Engineer: The target is a DUF3489 domain-containing protein from the Cyanobacteriota/Melainabacteria group.

Target sequence: MSDLEESPAEKKPSAAKPPAEKNPADNKVVKLLDKNPLGMTLPEMAGGVRQMKKIRILRPILGEAIRSGLVMPVSQRAGHTVYRLVKYLGPR

Starting nanobody, numbered sequentially along its chain: QVKLEESGGGLVQAGGSLRLSCAASERLFRAPYTAWFRQAPGAEREFVAVISRGGDLTYYADSVKGRFTISRDNAKVTVYLQMNNLKREDTAVYFCAVEERGIMSIAPGDYDYWGQGTQVTVSS

Predicted structure:
Amino acid sequence: MSDLEESPAEKKPSAAKPPAEKNPADNKVVKLLDKNPLGMTLPEMAGGVRQMKKIRILRPILGEAIRSGLVMPVSQRAGHTVYRLVKYLGPR
Amino acid sequence: QVKLEESGGGLVQAGGSLRLSCAASERLFRAPYTAWFRQAPGAEREFVAVISRGGDLTYYADSVKGRFTISRDNAKVTVYLQMNNLKREDTAVYFCAVEERGIMSIAPGDYDYWGQGTQVTVSS
Repeated sequence: MSDLEESPAEKKPSAAKPPAEKNPADNKVVKLLDKNPLGMTLPEMAGGVRQMKKIRILRPILGEAIRSGLVMPVSQRAGHTVYRLVKYLGPR
Repeated sequence: QVKLEESGGGLVQAGGSLRLSCAASERLFRAPYTAWFRQAPGAEREFVAVISRGGDLTYYADSVKGRFTISRDNAKVTVYLQMNNLKREDTAVYFCAVEERGIMSIAPGDYDYWGQGTQVTVSS
């Protein structure tokens, strides 16, 4: 990259890939819970309680889904909170 | 010192009201979630209510919906639990707890800091 000009670079007319997690509905946790309407715990989303790296990766993603209003806690299983998509719950 | 301190408990007749307070240090008050739990004698600690730092997200246990309200006051650095229409089954030690990892949770094991608790006893 040899040119440093400030052409209209703040506009991006090309079809560059959007950043991951840009749309809250494209959230990985939201997609998992959509396939599992009765809910999952965070360890279940990660593939088991021993999947520590995946749990750490998914935790902030779950946090964003909750903050976006798409996911909420509903119960507990084996000492872990079960989360469901809000759209599968009745009126709150 | 980093602390959570509950107050406002006491003896109250069924149908009555109490407001619990959770005074927090500034650091703990800025945590993503603050919750109330309760524990009756011989029972496991039970989730009651949770509120986000911004105050815009709340969640309640089914057993207390419509009767209890969690709230926060930024000027007083305090989280409250307003308890109305109290029942004998509400008798318990009430604990305030803070979750720092950014997940709204109803599991006690996800909460990092706890107060000592305040006793609520509902008679008659």

Analyst: All structures and binding effects here are predictions from computer-built interfaces, not measurements.

Engineer: Would Tyr33Lys+Tyr59Ser in the binder disrupt binding to the target?

Analyst: Yes, predicted binding is badly disrupted, so the starting design stays. Tyr33, in CDR1, grazes the target's Ile66 and Arg67. Tyr59, in CDR2, rests against target Met72 and Pro73 and hydrogen-bonds to the Pro73 backbone. The mutant has no reliable pose, and the loss could come from either substitution or both.

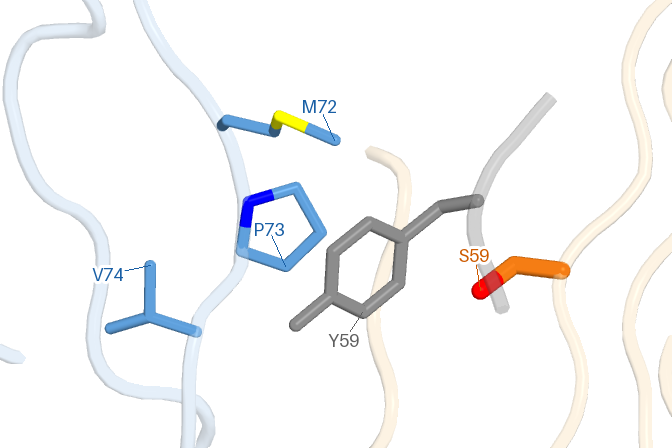
Tyr59Ser beside target Met72, Pro73 and Val74, with the old side chain gray, the new one orange and target residues blue. Each close-up shows one of several predicted models, with close polar atoms joined by dashes; the text follows the consensus of the predictions, so the two can differ.

Engineer: What does Met104Leu, in CDR3, do to affinity?

Analyst: It lowers predicted affinity sharply. Both residues lie against the target's Ile66 and Pro73 and make a backbone hydrogen bond to its Tyr83, so the contacts don't explain the drop. Flexible, unbranched methionine may simply fit between the target's helix and strand better than leucine.

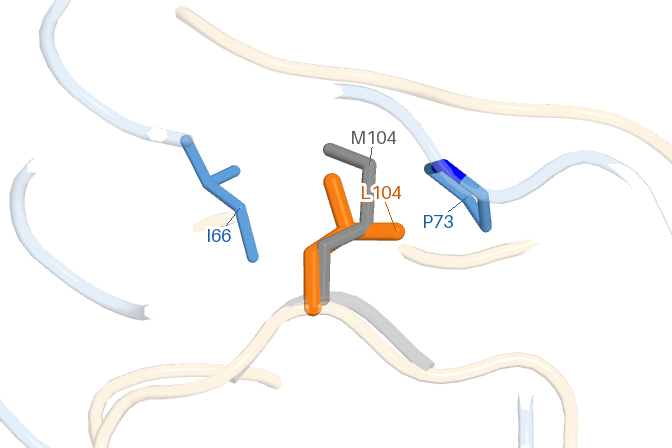
Met104Leu with target Ile66 and Pro73.

Engineer: Does Tyr33Thr+Gly102Arg sacrifice binding strength?

Analyst: Yes, much of the predicted strength is lost. Thr33 makes no lasting contact. In CDR3, Gly102 brushes the target's Gly63 and Arg67, while Arg102 brushes only Gly63. The binder's Tyr59 and Met104 also lose their hydrogen bond and packing, respectively, with target Pro73. A bulky positive residue may sit poorly by this arginine-bearing helix, but removing the tyrosine could matter as much.

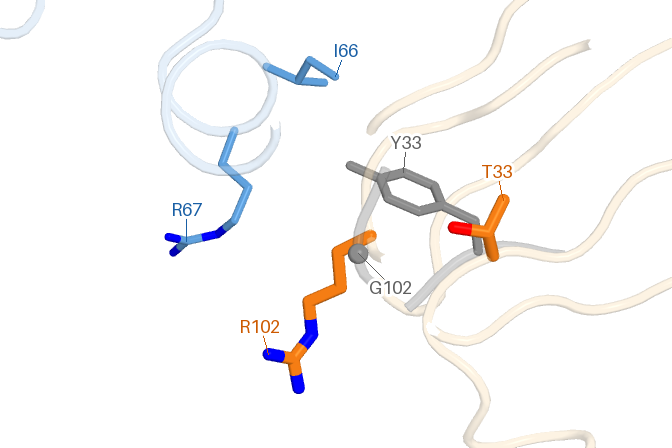
Gly102Arg and Tyr33Thr with target Ile66 and Arg67.

Engineer: How does Ala107Leu fare against the best design so far?

Analyst: It is predicted to fare far worse. Ala107, in CDR3, sits against the target's Gln76 and His80, and its backbone hydrogen-bonds to Thr81. Leucine adds contact with target Gly79 but loses that bond, and the binder's neighboring Ile106 loses both its packing and its backbone bond with Gln76. The larger side chain probably pushes the loop off the target's strands.

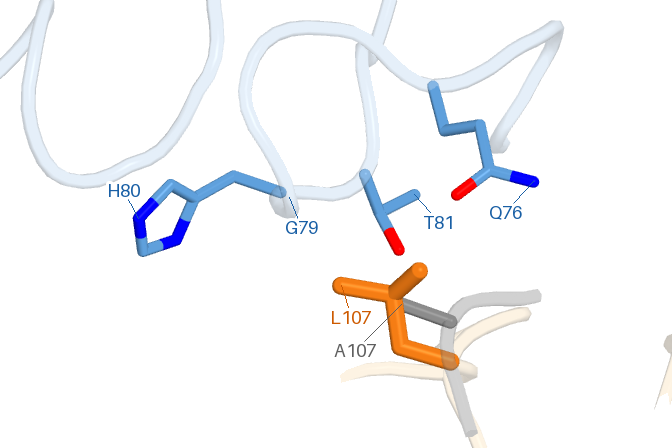
Ala107Leu with target Gln76, Gly79, His80 and Thr81.

Engineer: Is binding worse or better with Pro108Leu?

Analyst: Better, by prediction, and this mutant becomes the best design so far. Pro108, in CDR3, only skims the target's Gln76, and leucine has no consistent target contact, so no new interaction accounts for the gain. Removing proline's rigid ring may let the preceding residues settle more comfortably.

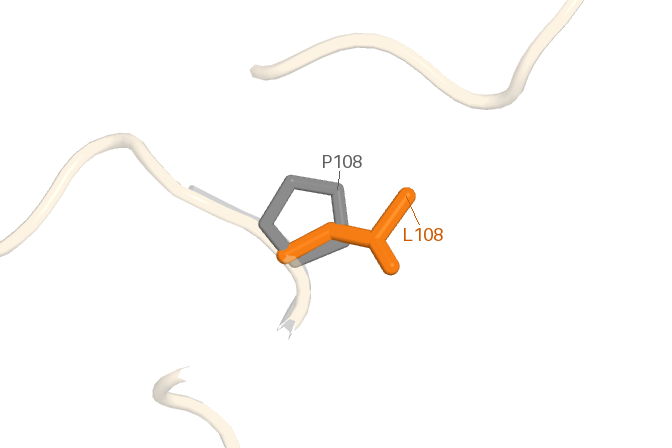
Pro108Leu, with the old binder laid onto the new pose and no target residue close enough to be drawn.

Engineer: What happens to affinity when Arg53His is introduced?

Analyst: Predicted affinity holds steady, and Arg53 stays. This CDR2 arginine forms a salt bridge with the target's Glu10, which histidine does not replace. A like-charge approach between binder Lys65 and target Arg92 also disappears. The two effects might cancel, or the salt bridge may be worth little.

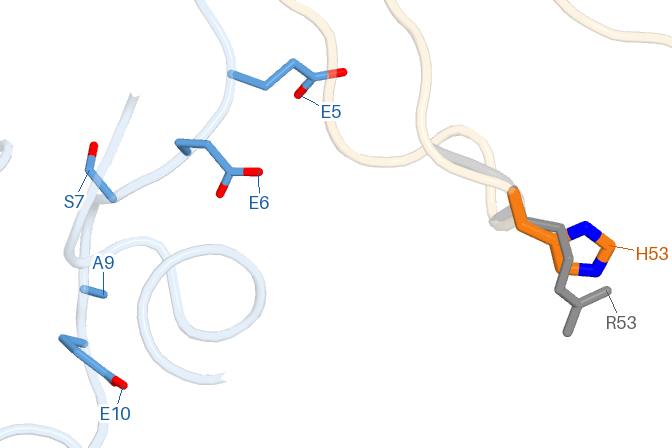
Arg53His with target Glu5, Glu6, Ser7, Ala9 and Glu10.

Engineer: Would Gly54Asn disrupt binding?

Analyst: No, predicted binding looks undisturbed, and Gly54 stays. Neither residue at this CDR2 position keeps in touch with the target. Binder Lys65 again moves away from target Arg92, with no evident benefit.

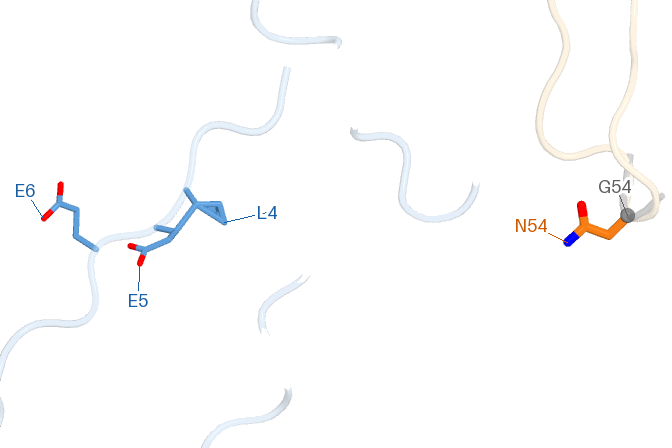
Gly54Asn with target Leu4, Glu5 and Glu6.

Engineer: What does Gly54Leu+Met104Val do to affinity?

Analyst: It lowers predicted affinity greatly, leaving no dependable pose. Gly54 has no stable contact to lose, whereas Met104 lies against the target's Ile66 and Pro73. Since leucine at 104 is already costly, the short, branched valine is my main suspect, although Leu54 could contribute.

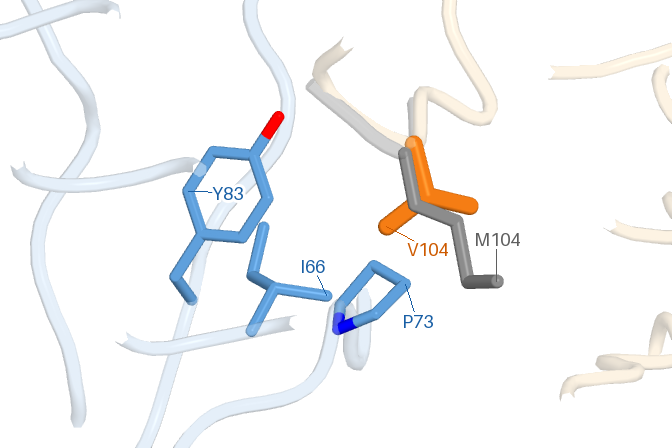
Met104Val with target Ile66, Pro73 and Tyr83.

Engineer: Does Tyr59Asn+Ile103Thr sacrifice binding strength?

Analyst: No, predicted strength improves, and both substitutions join Leu108 in the best design so far. Asn59 gives up packing against the target's Pro73 but keeps the hydrogen bond to its backbone and the contact with Met72. In CDR3, Thr103 nestles against target Arg59 and Leu62 as isoleucine does, and adds hydrogen bonds to Tyr83 through both backbone and side chain.

Meanwhile, binder Met104 loses its backbone bond to Tyr83, and binder Arg101 stops pressing against target Arg59. Threonine's hydroxyl is an appealing explanation, but neither substitution is tested alone.

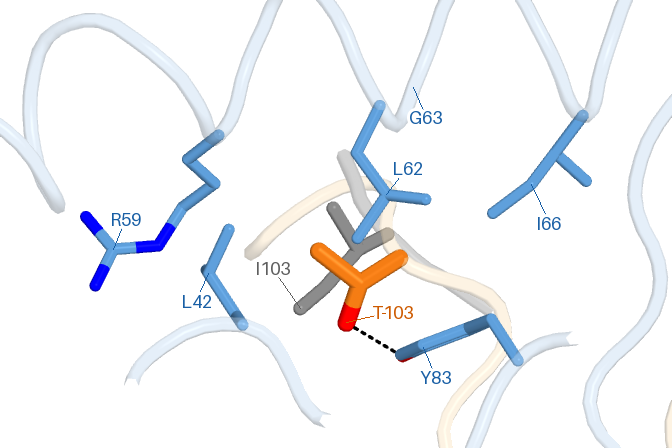
Ile103Thr with target Leu42, Arg59, Leu62, Gly63, Ile66 and Tyr83.

Engineer: How does Asn59Val+Thr103Trp compare with the best design so far?

Analyst: It fares far worse in the predictions. Val59 touches the target's Pro73 instead of Met72, and its side chain cannot hydrogen-bond. Trp103 keeps the contacts with target Arg59 and Leu62 and the backbone bond to Tyr83, but loses the side-chain bond. Binder Met104 regains its own bond to Tyr83, yet the lost polar contacts, or tryptophan's bulk, apparently outweigh that.

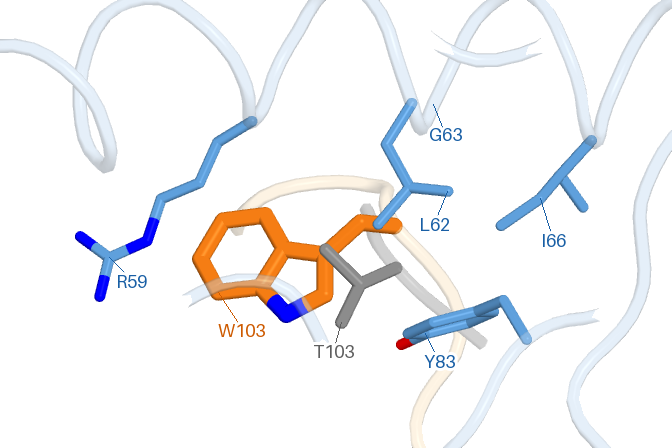
Thr103Trp with target Arg59, Leu62, Gly63, Ile66 and Tyr83.

Engineer: Is binding worse or better with Leu57Gln?

Analyst: Neither; predicted binding is about the same, so Leu57 stays. This CDR2 leucine leans on the target's Ile66, whereas glutamine hydrogen-bonds to that residue's backbone. It looks like an even trade of a hydrophobic contact for a polar one.

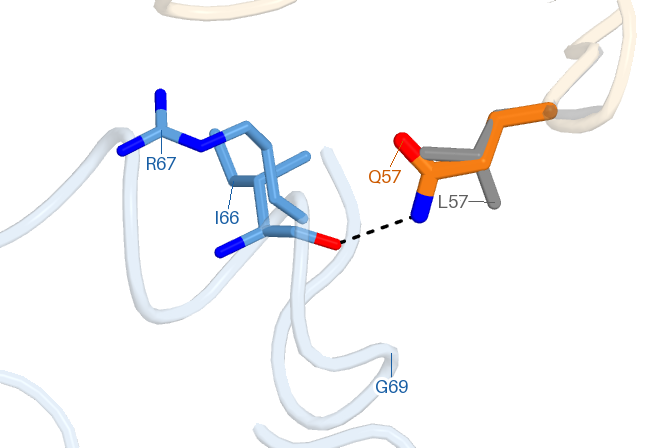
Leu57Gln with target Ile66, Arg67 and Gly69, the old binder laid onto the new pose.

Engineer: What happens to affinity with Tyr33Val+Ser105Val?

Analyst: Predicted affinity falls steeply, and no convincing pose emerges. Ser105, in CDR3, hydrogen-bonds to the target's Thr81, which a valine side chain cannot do. Tyr33 only grazes the target's helix but might help support the binder's loops. The two effects can't be separated here.

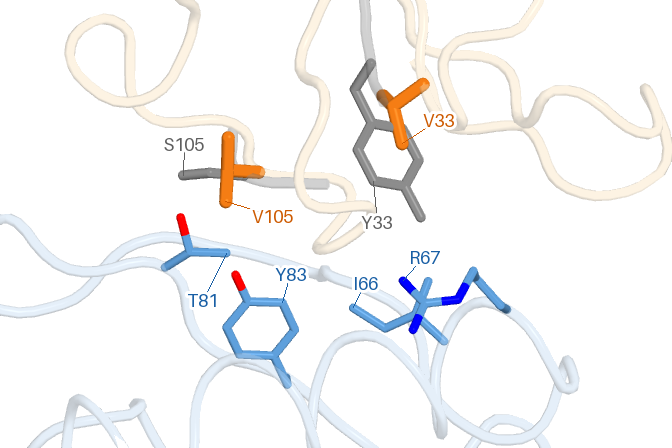
Ser105Val and Tyr33Val with target Ile66, Arg67, Thr81 and Tyr83.

Engineer: Would Ala107Leu disrupt binding now that Asn59, Thr103 and Leu108 are in place?

Analyst: Yes, predicted binding again suffers badly. Leucine reaches the target's Gln76 and His80 but forfeits alanine's backbone bond to Thr81. Binder Ile106 loses its backbone bonds to Gln76 and Thr81, along with its packing against Gln76. In both backgrounds, extra side-chain contact seems a poor exchange for backbone hydrogen bonds.

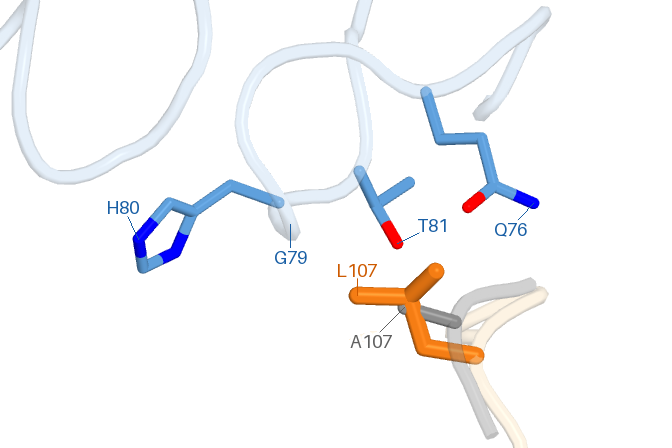
Ala107Leu with target Gln76, Gly79, His80 and Thr81.

Engineer: What does Ala107Ser do to affinity?

Analyst: Nothing meaningful; predicted affinity holds, and Ala107 stays. Serine preserves the backbone bond to the target's Thr81 and adds hydrogen bonds involving Gln76, Gly79 and Thr81. It seems small enough to leave the loop in place, but its new bonds may only repay the cost of taking a hydroxyl out of water.

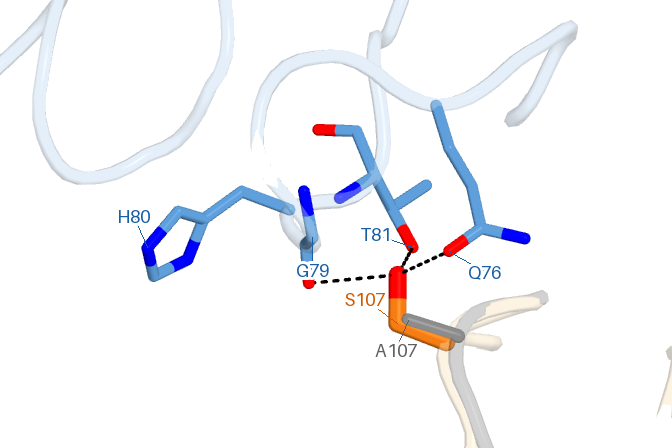
Ala107Ser with target Gln76, Gly79, His80 and Thr81.

Engineer: Does Thr58Ile+Arg101Tyr sacrifice binding strength?

Analyst: Yes, predicted strength declines. Position 58, in CDR2, only brushes the target's Met72 with either residue. In CDR3, tyrosine replaces Arg101's like-charge approach to target Arg59 with a packing contact. That sounds favorable, so the contacts don't explain the loss. Either original residue may help shape the binder itself.

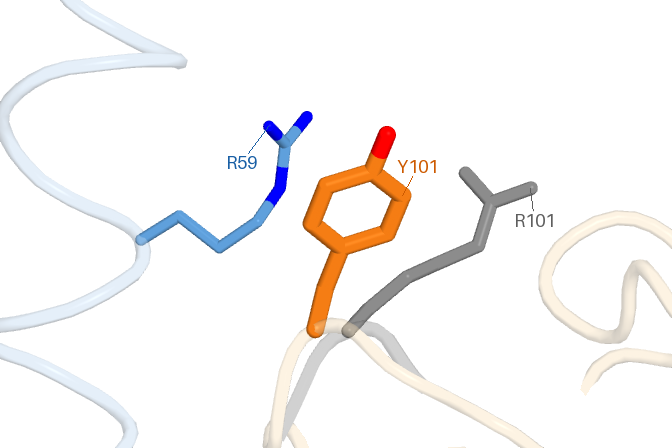
Arg101Tyr with target Arg59.

Engineer: How does Tyr33Arg+Ala107Phe fare against the best design so far?

Analyst: Far worse by prediction, with no trustworthy pose. Phenylalanine is bulkier than leucine, so it plausibly disturbs the backbone bond from position 107 to the target's Thr81. Arg33 could also bring positive charge near target Arg67, which the tyrosine grazes. Either could be responsible.

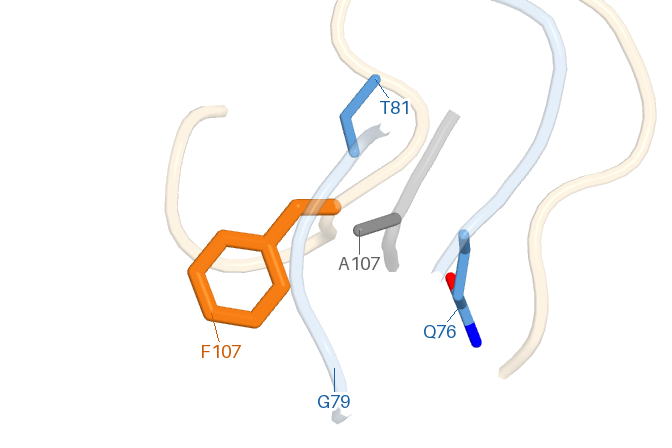
Ala107Phe with target Gln76, Gly79 and Thr81.

Engineer: Is binding worse or better with Asn59Asp+Ser105Lys?

Analyst: Much worse in the predictions, and the pose is uncertain. Asn59 can donate a hydrogen bond to the backbone carbonyl of the target's Pro73, which charged aspartate cannot. Lysine puts a long, charged chain where Ser105 bonds to target Thr81. Both changes threaten a polar contact, so neither can be singled out.

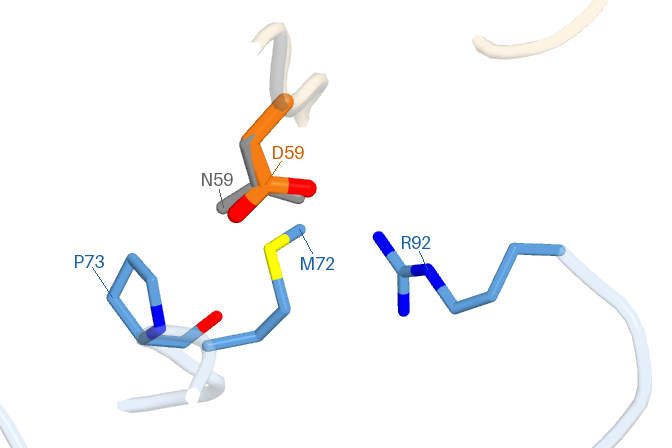
Asn59Asp with target Met72, Pro73 and Arg92, the mutant laid onto the earlier design's pose.

Engineer: Which design is best overall?

Analyst: The one carrying Tyr59Asn+Ile103Thr+Pro108Leu. It is predicted to bind far better than the starting design, with a confidently modelled interface.

Final sequence: QVKLEESGGGLVQAGGSLRLSCAASERLFRAPYTAWFRQAPGAEREFVAVISRGGDLTNYADSVKGRFTISRDNAKVTVYLQMNNLKREDTAVYFCAVEERGTMSIALGDYDYWGQGTQVTVSS

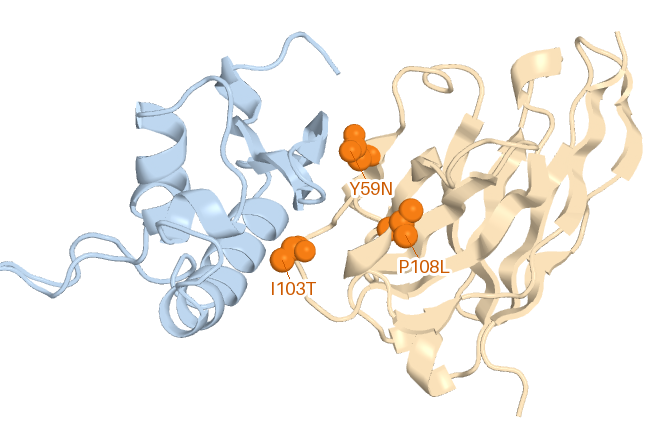
The whole final complex, with the target pale blue, the binder pale orange and the side chains that differ from the start as orange spheres.

Engineer: What does this target want from a binder?

Analyst: The predictions favor CDR3 residues 103 to 107 spanning the target's helix and strands. At 103, they favor threonine, which meets target Arg59 and Leu62 and bonds to Tyr83, though its gain comes paired with Asn59. At 104, they favor methionine against target Ile66 and Pro73. Ser105 supplies a hydroxyl for target Thr81. Ile106, never varied, lies against target Pro73, Ser75, Gln76 and Thr81 and anchors the loop through its backbone. Position 107 does best small, as alanine or serine, and 108 prefers leucine to proline.

In CDR2, the favored designs have a hydrogen-bond donor such as asparagine at 59 for the target's Pro73 backbone, and either leucine or glutamine at 57 beside target Ile66. Positions 53 and 54 tolerate histidine and asparagine, respectively.

The predictions argue most clearly against bulk at 107 and branched replacements for Met104. They also suggest caution in replacing Tyr33, Arg101, Gly102 or Ser105, or in putting tryptophan at 103 or valine, aspartate or serine at 59, although that evidence comes only from paired substitutions. Above all, they favor keeping CDR3's backbone hydrogen bonds to the target's Gln76 and Thr81 over adding side-chain contact.